Interviewer: The target is a class IV adenylate cyclase from Candidatus Nanohaloarchaeota archaeon SVXNc, possibly one domain of it. Its sequence is MEIETEVRYRVGKVEEKENLLEQYEKKASLRQKDSYYSPPGKDFSEDMVHYLRVRESAENSFDLHIAQSSERTEEYETGIEDPGELHLILGKLGFEKYVEVIKDRGVYDVDGFKVTLDRIEGLGYFIEIETTEEDPEMDKIAGIAEVLGLNEESKVVGKGYPDMVREEE

The starting design, a 63-residue minibinder, is MFSERAGVDVLLSIFERLLAELERSYREAERSGDPEEAAALRASIDAVEMIIDYLREQREELS

Here is the predicted structure of the unmutated complex.
């Protein structure tokens, strides 16, 4: 189990953010296809607390995320070798896929924080500032946001990518 | 290709490990006197237990 604190911002002028991020170490460039499921008898698409996800990327995983607040999540992750077989198993057992989130993600190290620049198909661009530190310094997160030209008006509160994508259906 | 029984066993293994981690976190929240966290963990434990119970029923039907 891992606890993550993350703050997410909408991005309108992507080139400006790309230029600012060039001064920092880029750790990865990923393409991710995330499929979100509800188990029989529970509607995780309306829950907004539990997210059951199959991630297809450079490394594949099966995850349960538990949103403790708008900015803190617990994550339980298992690597998988064959996502196609897992999709088949979930379908045969009555789990219902309710949304897919497809994104291109650039991952940066900004002063010890993980910062991602995400292009979400159907939604546009976002930046996430996140840490796994147990007692995160929220002033440092705000400082990073300021350096990247991100303001409170662009902050996304209370919604993850699956919720936003599903709303645009 | 896989059998439905083997697929159920894989999923059960995953969720049973997850439940053990959640229960450990719940005991820690109780010990530290954090009732809001304990309540959130209880709700998640209940959700995972329902999934496990469902999968165990499916395994019995396939045996």
């Amino acid at each position: 189990m891992e606890i993550e604190t993350e703050v997410r911002y909408r991005v309108g002028k992507v080139e400006e953010k790309e230029n600012l991020l060039e001064q920092y170490e880029k750790k990865a460039s990923l393409r991710q296809k995330d499929s979100y499921y509800s188990p029989p008898g529970k509607d995780f698409s309306e829950d907004m607390v539990h997210y059951l996800r199959v991630r297809e990327s450079a490394e594949n995983s099966f995850d349960l995320h538990i949103a403790q607040s708008s900015e803190r999540t617990e994550e339980y992750e298992t690597g998988i070798e064959d996502p196609g077989e897992l999709h088949l198993i979930l379908g045969k057992l009555g789990f219902e896929k309710y949304v897919e989130v497809i994104k291109d993600r650039g991952v940066y190290d900004v002063d010890g924080f993980k910062v991602t620049l995400d292009r979400i198909e159907g939604l546009g661009y976002f930046i996430e500032i996140e840490t796994t530190e147990e007692d995160p310094e929220m002033d440092k997160i705000a400082g990073i946001a300021e350096v990247l030209g991100l303001n409170e008006e662009s902050k996304v509160v209370g919604k993850g990518y699956p919720d936003m994508v599903r709303e645009e259906e | 290709m896989f059998s439905e029984r083997a697929g159920v066993d894989v999923l059960l293994s995953i969720f049973e490990r997850l439940l053990a981690e959640l229960e450990r976190s719940y005991r820690e929240a109780e010990r530290s006197g954090d009732p809001e966290e304990a309540a959130a963990l209880r709700a998640s434990i209940d959700a995972v237990e329902m999934i496990i119970d469902y999968l165990r029923e499916q395994r019995e039907e396939l045996s």

What is the site like?

Designer: It combines strands, loops and a helix bearing the target's I89, L90 and L93. Much of it is hydrophobic, with polar and charged groups around it, and both binder helices lie against it. The structures and binding changes here are all computed by a model, not measured.

Interviewer: What does the binder substitution Y54L do?

Designer: It is predicted to weaken binding greatly, so the starting design remains the incumbent, the best so far. In helix 2, tyrosine rests against the target's P40 and L93 and hydrogen-bonds to the L93 backbone. Leucine cannot make that bond, but the model cannot place this candidate reliably, so the cause is uncertain.

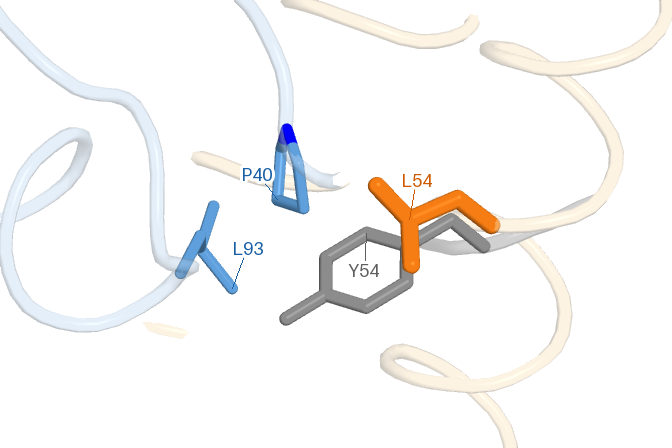
Y54L beside the target's P40 and L93, with the old side chain gray, the new one orange and target residues blue. Dashes in these pictures mark polar contacts in a single prediction; only those that persist from model to model count as bonds in the text.

Interviewer: And A47L, in the same helix?

Designer: This is predicted to strengthen binding and becomes the incumbent. Alanine only grazes the target's K42 and H50, whereas leucine settles against both and reaches F44. The larger nonpolar side chain probably fills space that alanine leaves open.

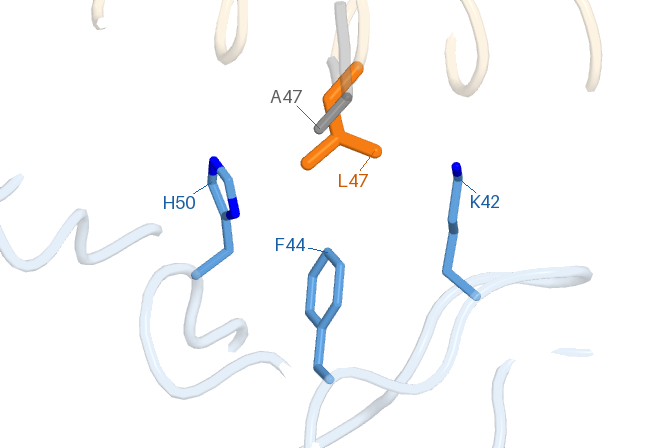
A47L with the target's K42, F44 and H50.

Interviewer: What about R5Y, in helix 1?

Designer: Predicted binding hardly moves, so arginine stays. Neither side chain keeps contact with the target, leaving the aromatic ring no partner.

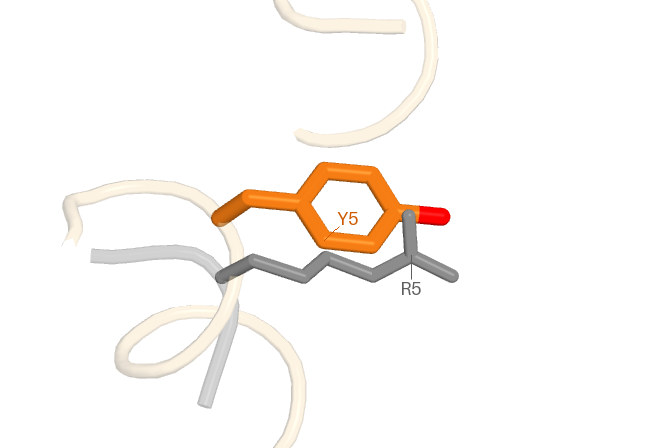
R5Y, with no target residue near enough to show.

Interviewer: How does E37R fare?

Designer: The charge reversal is predicted to strengthen binding, and it joins L47 in the incumbent. This helix 2 glutamate sits near the target's E74, negative against negative. Arginine forms a salt bridge there, plausibly turning repulsion into attraction.

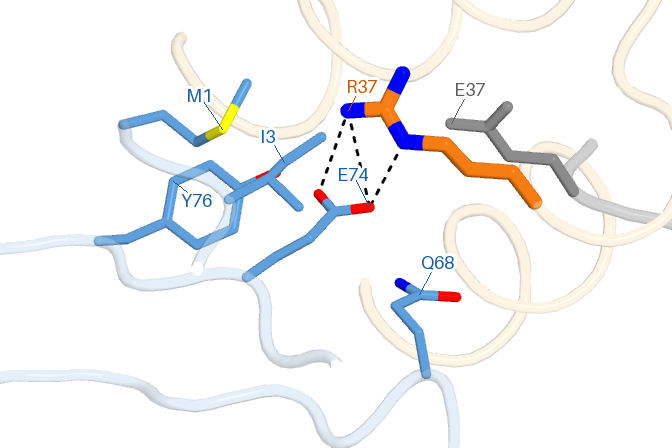
E37R with the target's M1, I3, Q68, E74 and Y76.

Interviewer: And E36R, next door?

Designer: It leaves predicted binding about level and is not kept. Neither glutamate nor arginine engages the target here, suggesting that the gain at 37 comes from a specific pairing rather than overall charge.

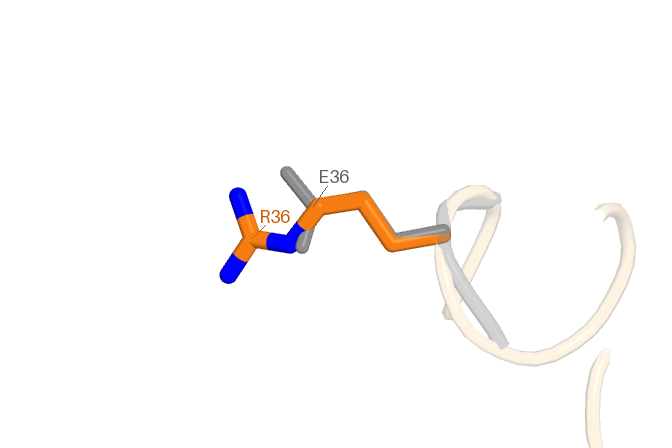
E36R, with no target residue close enough to draw.

Interviewer: What happens with E21P?

Designer: The model predicts little change in binding, and the incumbent stands. In helix 1, glutamate hydrogen-bonds to the backbone of the target's M1 and leans on Y76. Proline keeps only the Y76 contact, while the binder's V10, L11 and I14 pick up the target's I89, F95 and L86, respectively. Those gains may offset the lost bond and proline's tendency to strain helices.

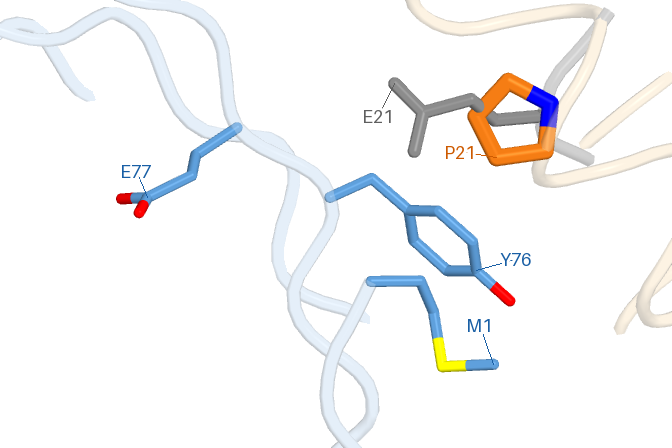
E21P with the target's M1, Y76 and E77.

Interviewer: What about R17K?

Designer: Binding is predicted to stay much the same, so arginine remains. It hydrogen-bonds from helix 1 to the target's T78, while the shorter lysine holds no lasting contact. That bond seems to contribute little.

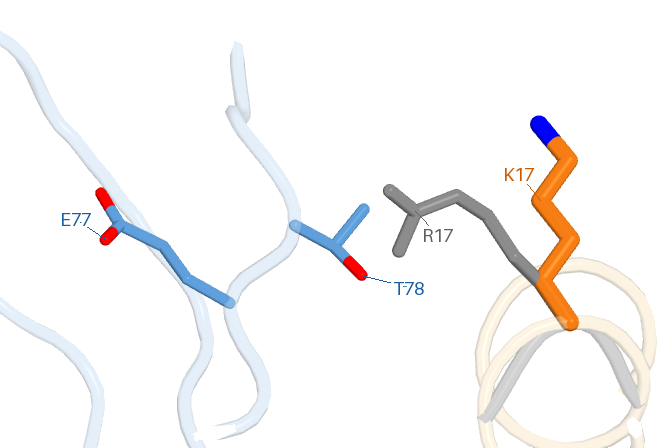
R17K with the target's E77 and T78.

Interviewer: How does Y54E do?

Designer: Predicted binding is essentially unchanged, and tyrosine stays. Glutamate still touches the target's P40 but loses L93. The binder's Q58 now hydrogen-bonds to the L93 backbone, and its L11 gains the target's F95, which may compensate. So the ring is dispensable, and its loss alone cannot explain the leucine result.

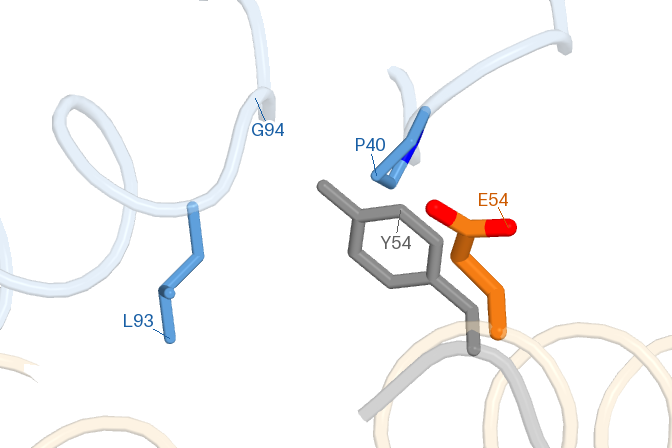
Y54E with the target's P40, L93 and G94.

Interviewer: And F15D?

Designer: It is predicted to weaken binding severely and is dropped. From helix 1, phenylalanine nestles among the target's L52, F62 and F95; aspartate merely brushes F62. The binder's L11 and L55 gain the target's F62 and L93, respectively, but that apparently cannot repay replacing a large ring with a charge in an oily patch.

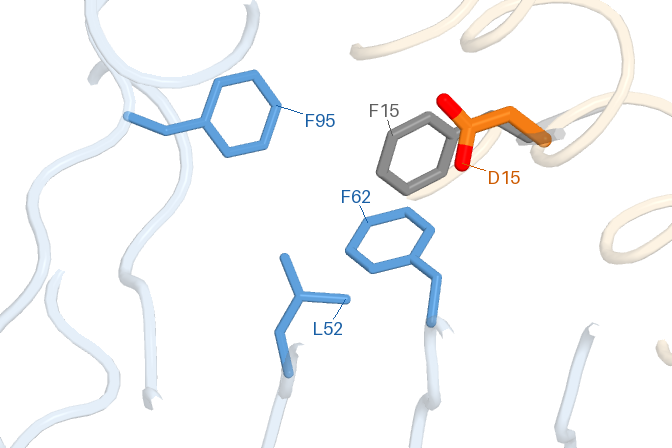
F15D with the target's L52, F62 and F95.

Interviewer: What does M50E do?

Designer: No real change in binding is predicted, so methionine remains. It lies along the target's K42 from helix 2, and glutamate makes a salt bridge with that lysine instead. Meanwhile the binder's Y54 stops packing against the target's L93, so gain and loss may cancel.

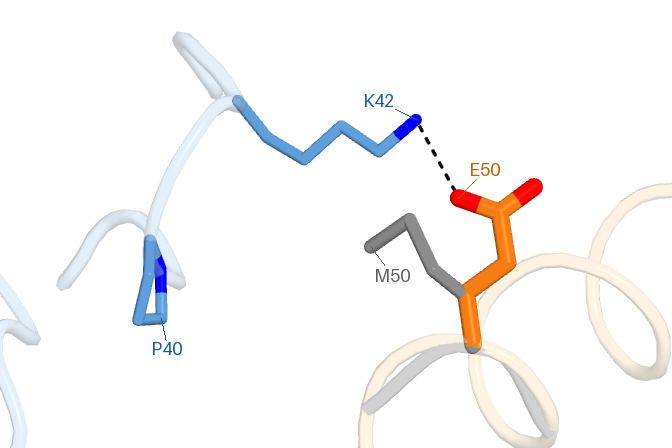
M50E with the target's P40 and K42.

Interviewer: And M1K, at the binder's N-terminus?

Designer: This candidate is about even in predicted binding and is set aside. The methionine's backbone hydrogen-bonds to the target's E85, and with lysine no contact persists. A bond from a probably mobile chain end may be worth little.

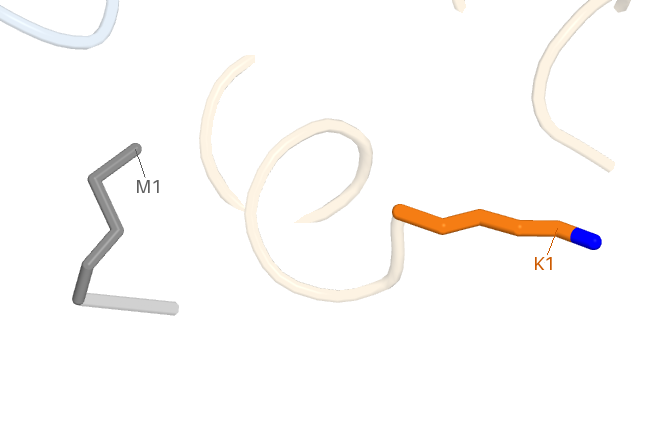
M1K, with the old binder overlaid on the new pose and no target residue near enough to show.

Interviewer: What about E21M?

Designer: Methionine is predicted to strengthen binding, joining R37 and L47 in the incumbent. It gives up the bond to the target's M1 backbone but stays against Y76. The binder's I14, R17 and L18 also gain packing with the target's L86, T78 and F62, respectively. A flexible nonpolar chain may suit the tyrosine and seat helix 1 better. Proline also removes the charge, without a predicted gain, so methionine's reach or helix preference probably matters.

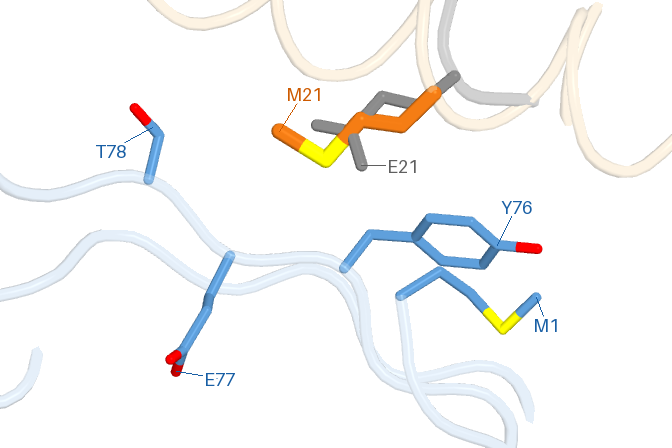
E21M with the target's M1, Y76, E77 and T78.

Interviewer: How about A43N?

Designer: It makes no appreciable difference to predicted binding, and alanine stays. Neither residue engages the target from this helix 2 position, so the added amide finds no partner there.

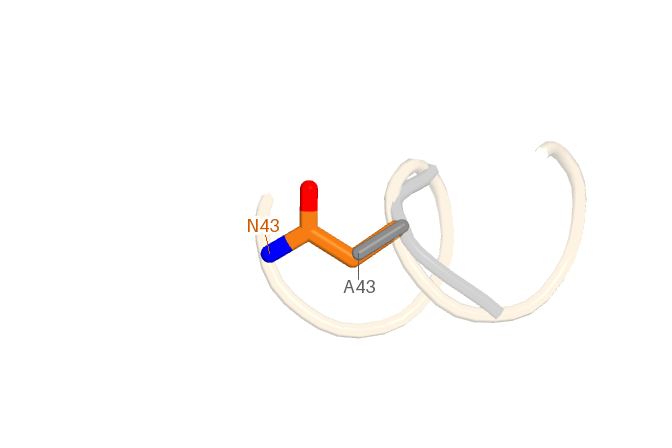
A43N, with no target residue within drawing range.

Interviewer: And L18I?

Designer: Predicted binding holds steady, and the incumbent keeps leucine, which touches the target's F62, Y76 and E77 from helix 1. Isoleucine retains F62 and trades the others for L64. The binder's L11 gains the target's F95, while its R17 loses packing on T78. It looks like an even exchange between similarly hydrophobic shapes.

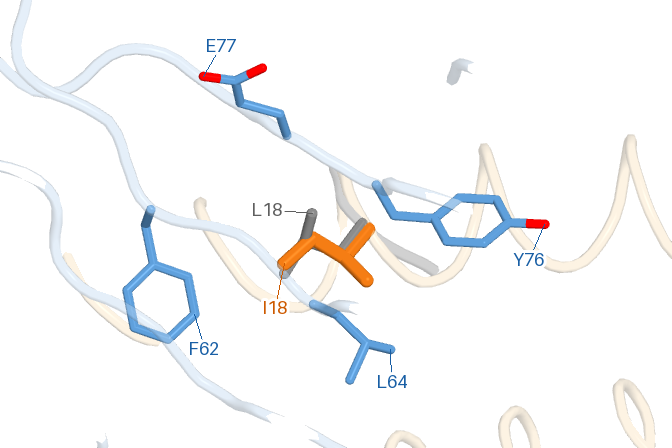
L18I with the target's F62, L64, Y76 and E77.

Interviewer: What does S25Y do?

Designer: A large weakening of binding is predicted, so serine stays. In helix 1 it sits against the target's Y76 and hydrogen-bonds to it. Tyrosine touches the target's M1 instead, and the binder's I14 and R17 lose their hold on the target's L86 and T78. The ring may be too bulky, displacing the helix.

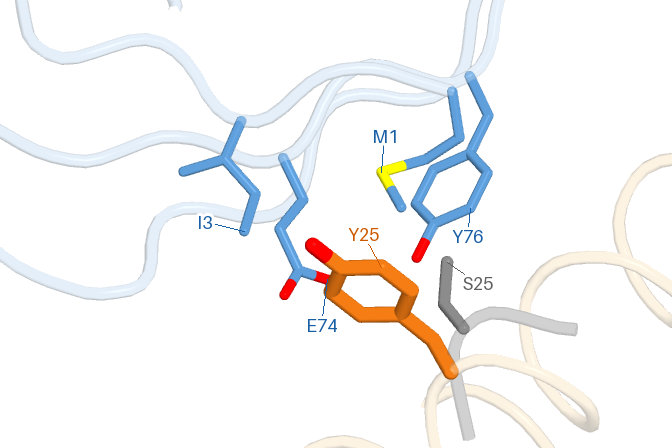
S25Y with the target's M1, I3, E74 and Y76.

Interviewer: What about R17K on the current incumbent?

Designer: Again, predicted binding barely shifts, and arginine is retained. It now both packs against and hydrogen-bonds to the target's T78, which lysine only skims. Even this fuller contact appears dispensable.

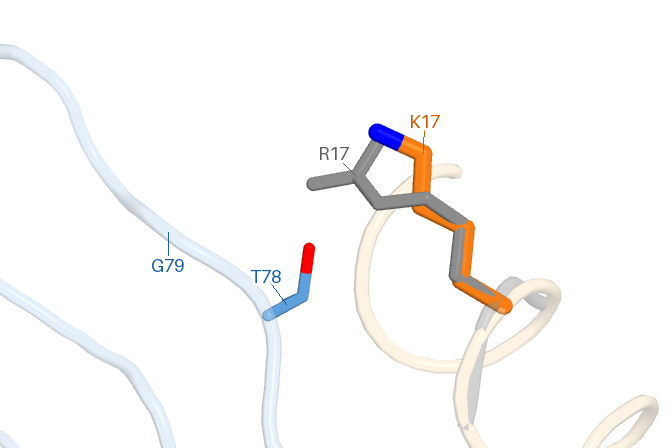
R17K with the target's T78 and G79.

Interviewer: And S25F?

Designer: It is predicted to weaken binding sharply and is discarded. Phenylalanine cannot make serine's hydrogen bond and scarcely reaches the target's Y76. The binder's I14, R17 and L18 also lose packing with the target's L86, T78 and F62. Both aromatics lose the bond and disturb helix 1, so the effects of bulk and bonding cannot be separated.

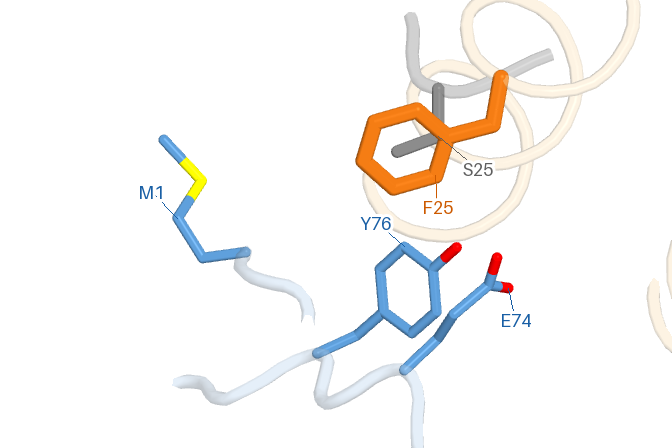
S25F with the target's M1, E74 and Y76.

Interviewer: How does L18F fare?

Designer: It comes out about equal in predicted binding, so leucine stays. The ring keeps the target's F62, Y76 and E77 and adds D63, L64 and T78, while the binder's L11 gains the target's F95. But the binder's I14, R17 and L22 lose packing with the target's L86, T78 and L64. The ring seems to gain at its neighbours' expense.

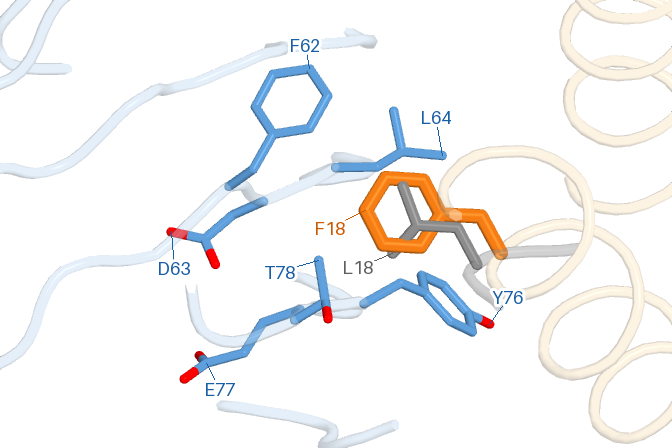
L18F with the target's F62, D63, L64, Y76, E77 and T78.

Interviewer: Which design is best overall?

Designer: The one carrying A47L, E37R and E21M. Its modelled interface is confident, and it is predicted to bind far more strongly than the start. Its sequence is MFSERAGVDVLLSIFERLLAMLERSYREAERSGDPERAAALRASIDLVEMIIDYLREQREELS

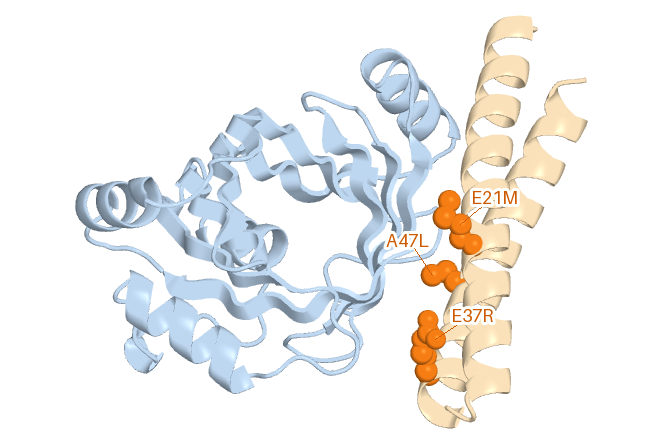
The final complex, with the target pale blue, the binder pale orange and the substituted side chains as orange spheres.

Interviewer: What does this target want from a binder?

Designer: The predictions favor a hydrophobic face on helix 1. The binder's F15 supplies a large nonpolar side chain for the target's L52, F62 and F95. Its V8, V10, L11 and I14, though never varied, cover the target's helix. Binder position 18 accepts leucine, isoleucine or phenylalanine. Beside the target's Y76, methionine is favored at 21 and a small hydrogen-bonding serine at 25.

On helix 2, they favor arginine at 37, opposite the target's E74, and leucine at 47, against its K42, F44 and H50. Tyrosine and glutamate both serve at 54.

They argue against aspartate at 15, aromatics at 25, leucine at 54 and a negative charge facing the target's E74. Substitutions away from the interface bring no predicted benefit, and a new contact may not either if neighbouring residues lose theirs.